# Side-chain swaps in a nanobody against TusB

The target is the sulfurtransferase complex subunit TusB from Vibrio.

Target sequence: MLHLIKSSHALEEALLLCTASDAIVLLEEAVYAATSVHPLRSLLPKQGVYVLHADVLARGLESRLSTNIPIVDYHQLVDLTVEHSPSLTWS

Starting nanobody sequence: EVQLLESGGGEVQPGGSLRLSCAASGFTVSDYDMSWYRQAPGKQREWVSIIYTDGYTDYAESVKGRFTISRDNAKNTLYLQMSSLRAEDTAVYYCARHNPDLGDEDGPDVWYWGQGTLVTVKP

Folding the sequences together gives this model.
């Protein structure tokens, strides 16, 4: 299953449902949770977490991201939706 | 040298309000991500709120909607406005500045800490 997370407050609820085979993509304001300073970053799984490049760029966060979280473009996001079907959106 | 001095703590009834201040010296508050943490007796220090240099704010779920983080760059001061206080909000509150030279993602975050201000919400 793929979890599409659009806010930091939805992250904690999504993680309760997330299993080891699931993947997470941080979108919109949820990309702040991928920054090295964000306290909720420690709750993220060590694998299967991605952040959308376009939302990082829109917020000027490129130099602030944790190095452990891969950045994906829209093409790679589509590939993740196929690989981890079905997907769930969290707002 | 970096110094953080919290003030504004005290005793308050449930449902009351307090505003905490953190006077900073040795750096400009708007140049750093700044946070509030708290520690209740016998518990680990827990995050309360963060303000990023760009002004984005975020809150722990337990305080969202009741607490507001802000800063006054002219006074070089960070604030925490607390409202609808509950007994479980009783703690020593700490102002913290993020150290931008963290380096390793597996290493501990390094924060500069103030000495804390006690907030007591009477039952």
């Amino acid at each position: 299953m793929l979890h599409l997370i659009k806010s930091s407050h939805a992250l904690e609820e999504a993680l309760l449902l997330c299993t080891a085979s699931d993947a997470i993509v941080l979108l919109e304001e949820a990309v702040y949770a991928a920054t090295s300073v964000h306290p909720l970053r420690s709750l993220l799984p060590k694998q299967g977490v991605y952040v959308l490049h376009a939302d990082v760029l829109a917020r000027g966060l490129e130099s602030r991201l944790s190095t452990n979280i891969p950045i994906v473009d829209y093409h790679q996001l589509v590939d993740l939706t196929v690989e981890h079907s079905p997907s769930l959106t969290w707002s | 040298e970096v110094q953080l001095l919290e003030s504004g703590g005290g005793e308050v009834q449930p449902g009351g309000s307090l505003r905490l201040s953190c006077a900073a010296s040795g750096f400009t508050v708007s140049d750093y991500d700044m946070s509030w943490y708290r520690q209740a007796p016998g518990k680990q220090r827990e995050w309360v709120s963060i303000i990023y240099t760009d002004g984005y704010t975020d809150y722990a779920e337990s305080v969202k909607g009741r607490f507001t983080i802000s800063r006054d760059n002219a006074k070089n001061t960070l604030y925490l406005q607390m409202s609808s206080l509950r007994a479980e909000d009783t703690a020593v509150y700490y102002c913290a500045r993020h150290n931008p030279d963290l380096g390793d993602e597996d290493g501990p975050d390094v924060w500069y800490w103030g000495q804390g201000t006690l907030v007591t919400v009477k039952p």

All structures and binding changes described here are computed predictions, and none has been checked by experiment.

## Candidate 1: Y52R

Binder Y52, in CDR2, rests against target Y32, T35, V37 and H38, and hydrogen bonds to T35 and the Y32 backbone. Swapping it for arginine is predicted to be harmful. No reliable bound structure emerges, but a flexible, charged chain probably suits this largely uncharged patch less well than a ring does.

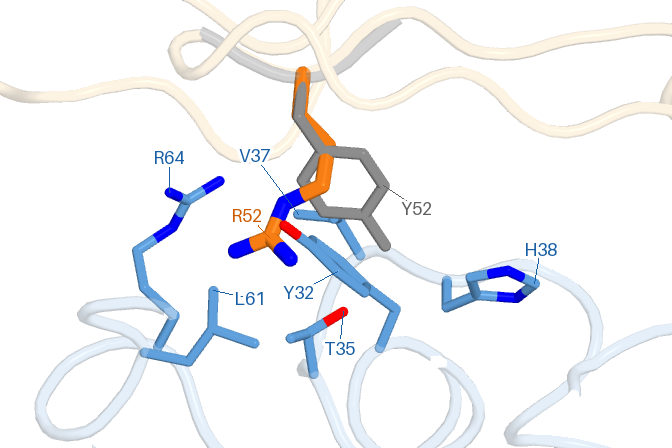
Y52R overlaid on the earlier pose, with the old side chain gray, the new one orange, and target residues, including Y32, T35, V37 and H38, blue. These views use one predicted model apiece and draw its polar contacts as dashes; the text counts only contacts that most of the models share.

## Candidate 2: Y52N+Y56W

Binder Y52 becomes a small amide, while its CDR2 neighbor Y56, which lies against target E29 and Y32, gets a larger ring. The pair is predicted to be harmful. Its placement is uncertain, and either lost packing at 52 or added bulk at 56 could be responsible.

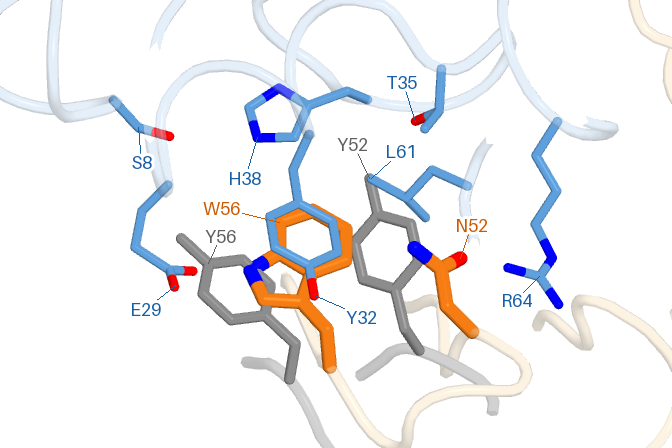
Y52N+Y56W with target residues including E29, Y32, T35 and H38.

## Candidate 3: Y52V

Valine offers a short, branched hydrocarbon in place of the binder ring that spans target Y32, T35, V37 and H38. The prediction is that this is harmful. The new contacts cannot be assigned, but the result suggests that hydrophobicity without reach is insufficient here.

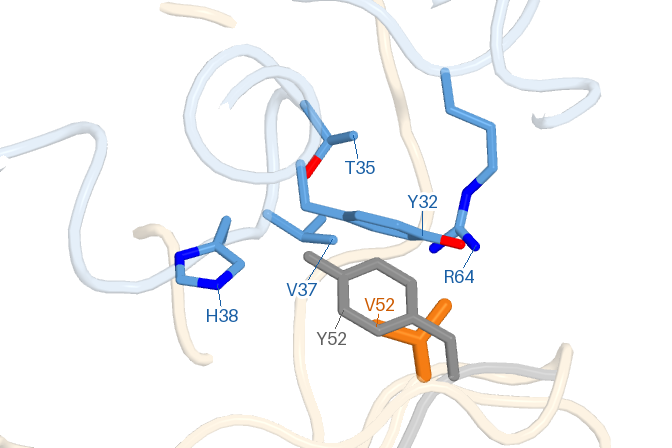
Y52V beside target Y32, T35, V37 and H38.

## Candidate 4: D33T+D54Y

Binder D33, in CDR1, forms a salt bridge with target R64, and binder D54, in CDR2, hydrogen bonds to target Y32. Replacing both acids is predicted to be harmful. There is no dependable pose to inspect, although losing negative charge near an arginine is a plausible cost.

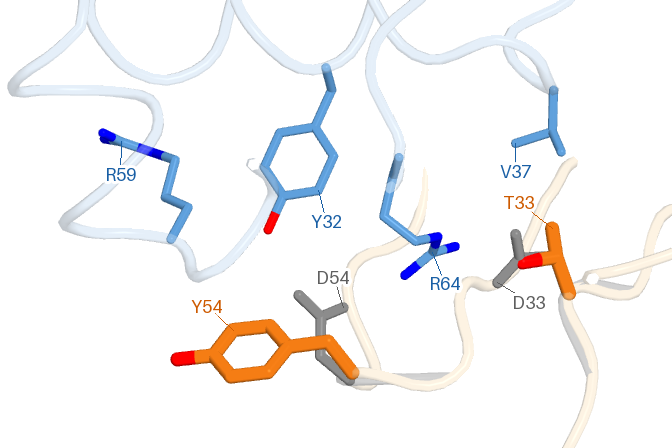
D33T+D54Y overlaid on the earlier pose, with target Y32, V37, R59 and R64.

## Candidate 5: Y52H+H98W

The binder ring at 52, facing target Y32 and its neighbors, shrinks, while binder H98, a CDR3 residue touching target V37, grows. Together the swaps are predicted to be harmful. The bound arrangement is unresolved, and their effects cannot be separated.

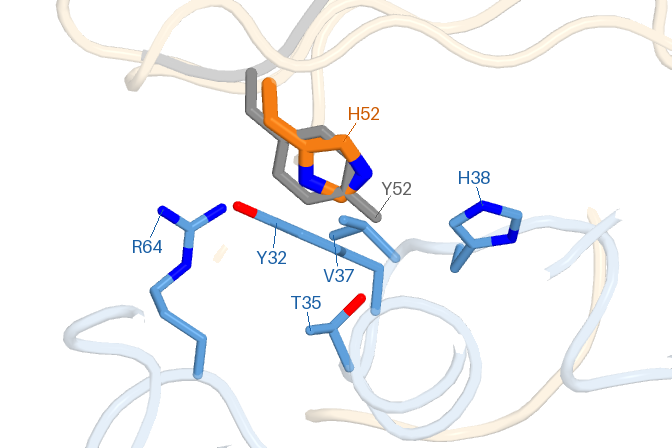
The Y52H swap with target Y32, T35, V37 and H38.

## Candidate 6: I50W

Binder I50, in CDR2, also sits against target V37. Tryptophan here is predicted to be harmful. No trustworthy geometry is available, but its broad, rigid ring may crowd a space that isoleucine fits.

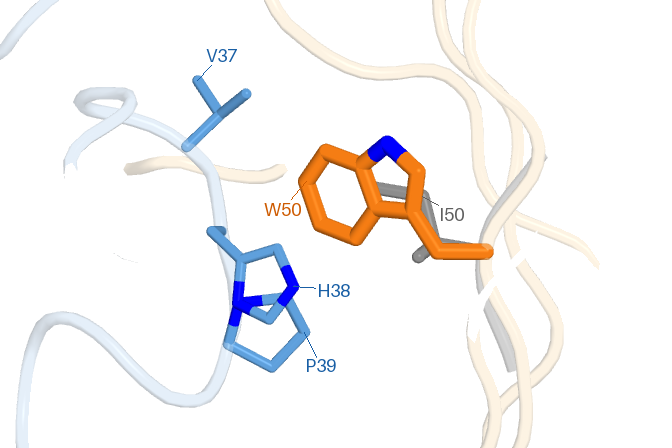
I50W near target V37, H38 and P39.

## Candidate 7: D58T+E105N

Binder D58, in CDR2, hydrogen bonds to target S8 and H38. Binder E105, in CDR3, hydrogen bonds to target T67 and touches N68. Making both neutral is predicted to be harmful. The complex cannot be modelled with confidence, so weakened hydrogen bonding at either site is only a possible cause.

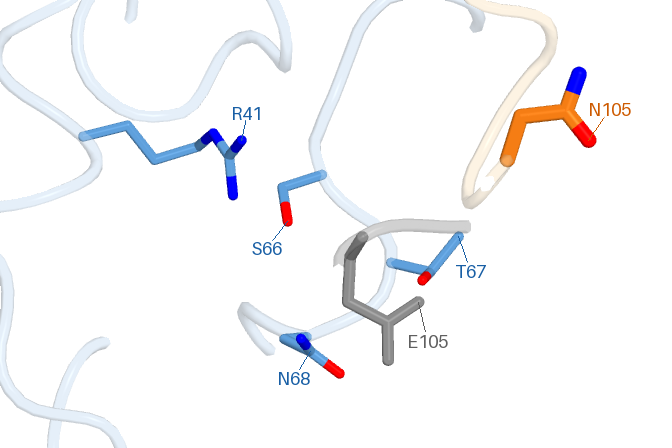
E105N overlaid on the earlier pose, with target R41, S66, T67 and N68.

## Candidate 8: H98F

Phenylalanine replaces the polar ring of binder H98 next to target V37. This is predicted to be harmless but no improvement, so the starting design remains the incumbent. The pose is too uncertain to show why.

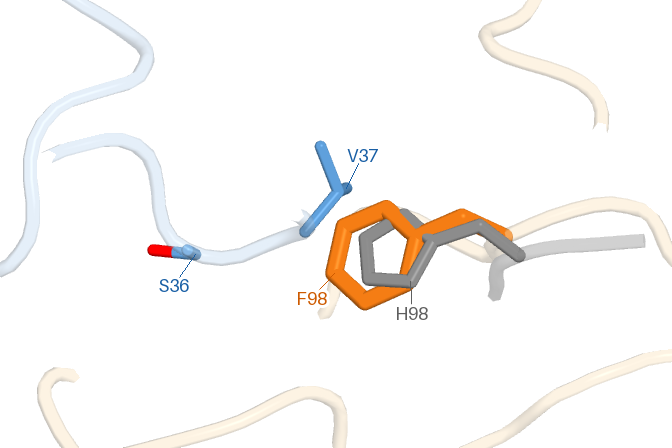
H98F beside target S36 and V37.

## Candidate 9: H98L

The same binder histidine, against target V37, now becomes leucine. The swap is predicted to be very helpful, and this candidate becomes the incumbent.

Binder L98 keeps the contact with target V37, and the nanobody settles into a shifted position. Leucine probably matches the valine's methyl groups without burying polar atoms. Since phenylalanine brings no gain, shape seems to matter as well as hydrophobicity.

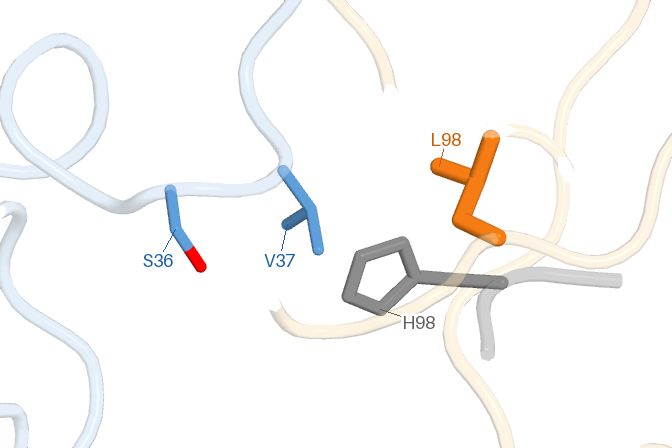
H98L beside target S36 and V37.

## Candidate 10: Y52F+D109A

Binder Y52 gives up its hydroxyl, which bonds to target T35 and the Y32 backbone. Binder D109, a CDR3 residue with no consistent target contact, becomes alanine. The combination is predicted to be helpful, and both swaps join H98L in the incumbent.

Binder F52 still covers target Y32, T35, V37 and H38, while binder A109 and P100 now reach target V37. The hydroxyl appears dispensable. A less polar enclosure for the valine may explain the gain, though neither swap can be credited alone.

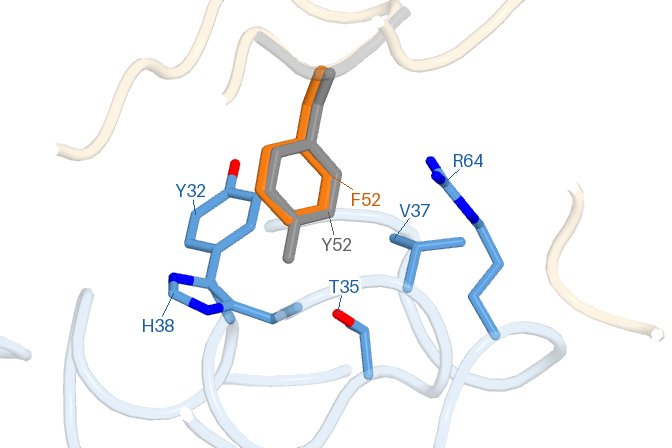
Y52F with target Y32, T35, V37 and H38.

## Candidate 11: D54Y+G103K

In the incumbent, binder D54 leans on and hydrogen bonds to target Y32, while binder G103, in CDR3, only grazes target S36 and R41. Enlarging both is predicted to be very harmful.

Binder Y54 meets target L61 and R64 instead, and binder K103 bonds to the backbone of target S63. Binder K64 and D104 gain hydrogen bonds to target H9 and T67, respectively, but the binder's G107 backbone loses its bond to target R41. The added contacts apparently cannot repay those lost.

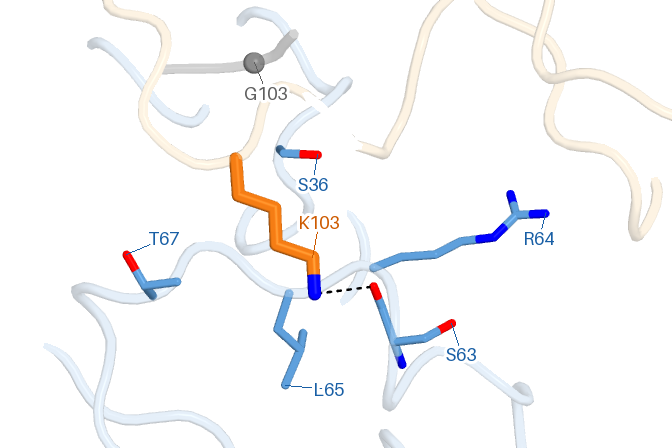
G103K, with the old binder overlaid on the new pose, near target S36, S63, R64 and T67.

## Candidate 12: F52R+D104T

Binder F52 covers the patch around target Y32 and V37, and binder D104, in CDR3, bonds through its backbone to target R41. This pair of swaps is predicted to be strongly harmful. No credible pose results. Arginine at 52 is a suspect, given candidate 1, but threonine may also disturb the loop.

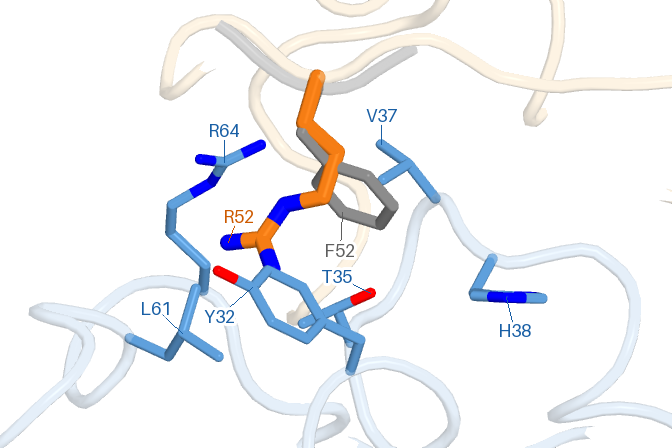
F52R overlaid on the earlier pose, with target Y32, T35, V37 and H38.

## Candidate 13: P100E+W111D

Both swaps lie in CDR3. Binder P100 touches target V37 and bonds through its backbone to target S36, whereas binder W111 has no lasting target contact. The pair is predicted to be helpful and is carried into the incumbent.

Binder E100 stays against target V37 and adds a salt bridge to target R64, although binder A109 loses touch with the valine. Glutamate plausibly serves twice, with methylenes for packing and a carboxylate for the arginine. Binder D111 makes no regular contact, but could contribute indirectly.

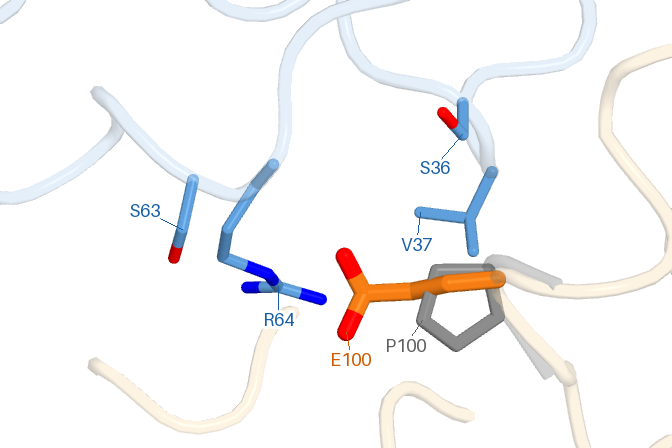
P100E with target S36, V37, S63 and R64.

## Candidate 14: L98R

Arginine takes the place of binder L98 against target V37. The predicted effect is harmful.

Binder R98 touches target V37 and P39 and bonds to the V37 backbone. Meanwhile, binder I50 moves from target V37 to P39, and binder G107 loses its backbone bond to target R41. A long, charged chain likely disrupts the snug nonpolar fit.

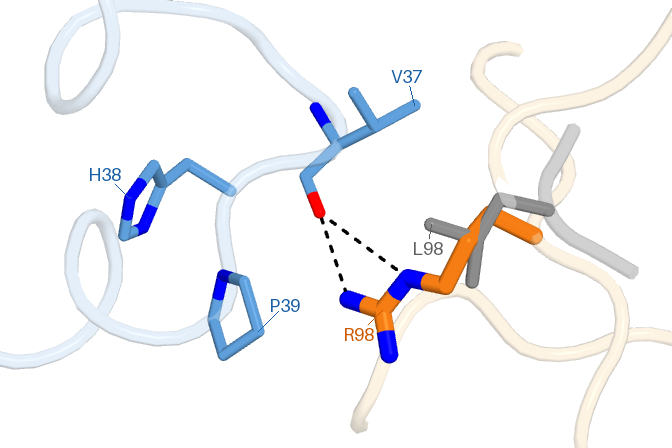
L98R near target V37, H38 and P39.

## Candidate 15: Y56F+L98K

Binder Y56, against target E29 and Y32, loses its hydroxyl, and binder L98, against target V37, becomes lysine. These swaps are predicted to be harmful.

Both positions keep their partners, and binder I50 gains contact with target P39, but the backbones of binder G103 and G107 release target R41. The resemblance to L98R points toward positive charge at 98, without clearing Y56F.

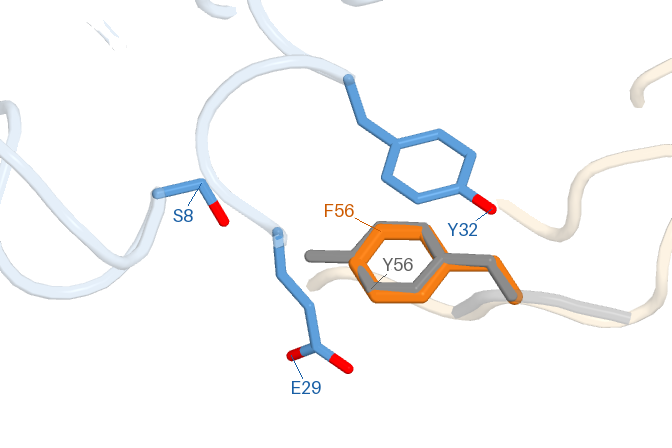
Y56F with target S8, E29 and Y32.

## Candidate 16: D54P

Binder D54, which touches and hydrogen bonds to target Y32, is now changed alone. Proline is predicted to be harmful.

Binder P54 merely brushes target R64, while binder K64 comes to rest on target H9. As with tyrosine in candidate 11, the link to target Y32 disappears, which is the likely cost. Proline may also strain the turn.

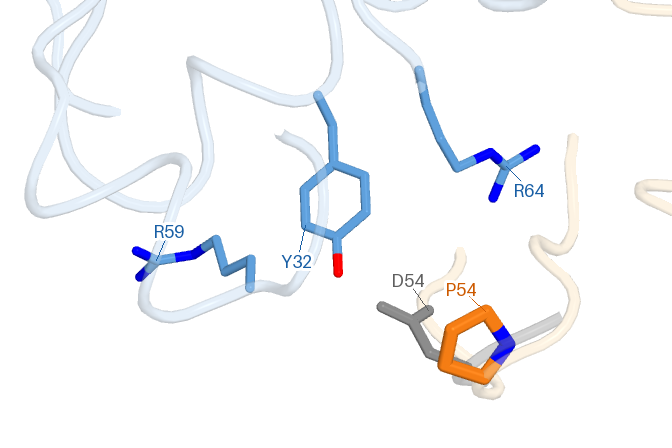
D54P near target Y32, R59 and R64.

## Candidate 17: F52Y+D58H

Binder F52, against target Y32, T35, V37 and H38, regains its hydroxyl. Histidine replaces binder D58, the hydrogen-bond partner of target S8 and H38. The pair is predicted to be harmful.

Binder Y52 recovers its original hydrogen bonds, and binder H58 simply touches target S8. Binder Y56 gains a bond to that serine, and binder I50 reaches target P39. However, binder positions 47, 52 and 58 all lose target H38, which probably outweighs these additions.

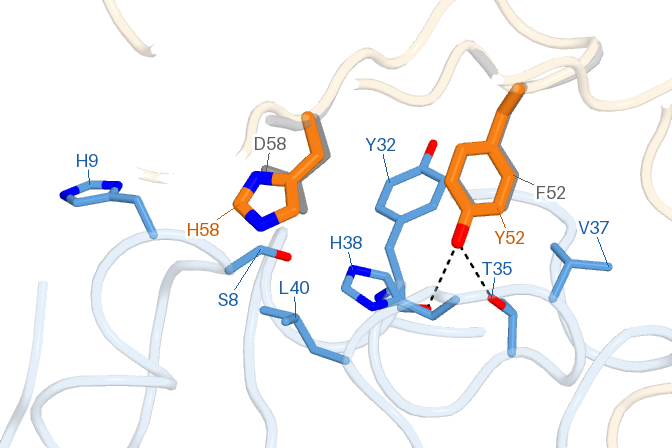
F52Y+D58H with target residues including S8, Y32, T35 and H38.

## What the predictions favor

The best design overall is candidate 13, which carries Y52F+H98L+P100E+D109A+W111D. It has a confidently modelled interface and is predicted to bind far better than the start.

Final sequence: EVQLLESGGGEVQPGGSLRLSCAASGFTVSDYDMSWYRQAPGKQREWVSIIFTDGYTDYAESVKGRFTISRDNAKNTLYLQMSSLRAEDTAVYYCARLNEDLGDEDGPAVDYWGQGTLVTVKP

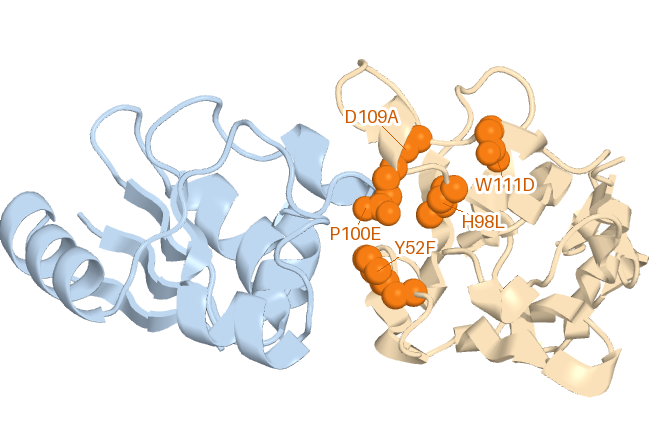
The final complex, with the target pale blue, the binder pale orange and side chains that differ from the start as orange spheres.

The predictions favor close nonpolar packing around target V37: leucine at binder position 98, isoleucine at 50 and a phenyl ring at 52. Of the retained swaps, only H98L shows its predicted benefit in isolation. Aromatic residues extend this surface, with binder W47 of the framework on target H38, P39 and L40, and binder Y56 on target E29 and Y32.

Around that center, acidic side chains are favored. Binder D33 and E100 pair with target R64, binder D54 bonds to target Y32, binder D58 to target S8 and H38, and binder E61 to target H9. The CDR3 backbone at G103 and G107 holds target R41.

The predictions discourage arginine or small residues at binder position 52, tryptophan at 50, positive charge at 98 and proline at 54. They also disfavor variants that gain new contacts while loosening the hold on target Y32, H38 or R41.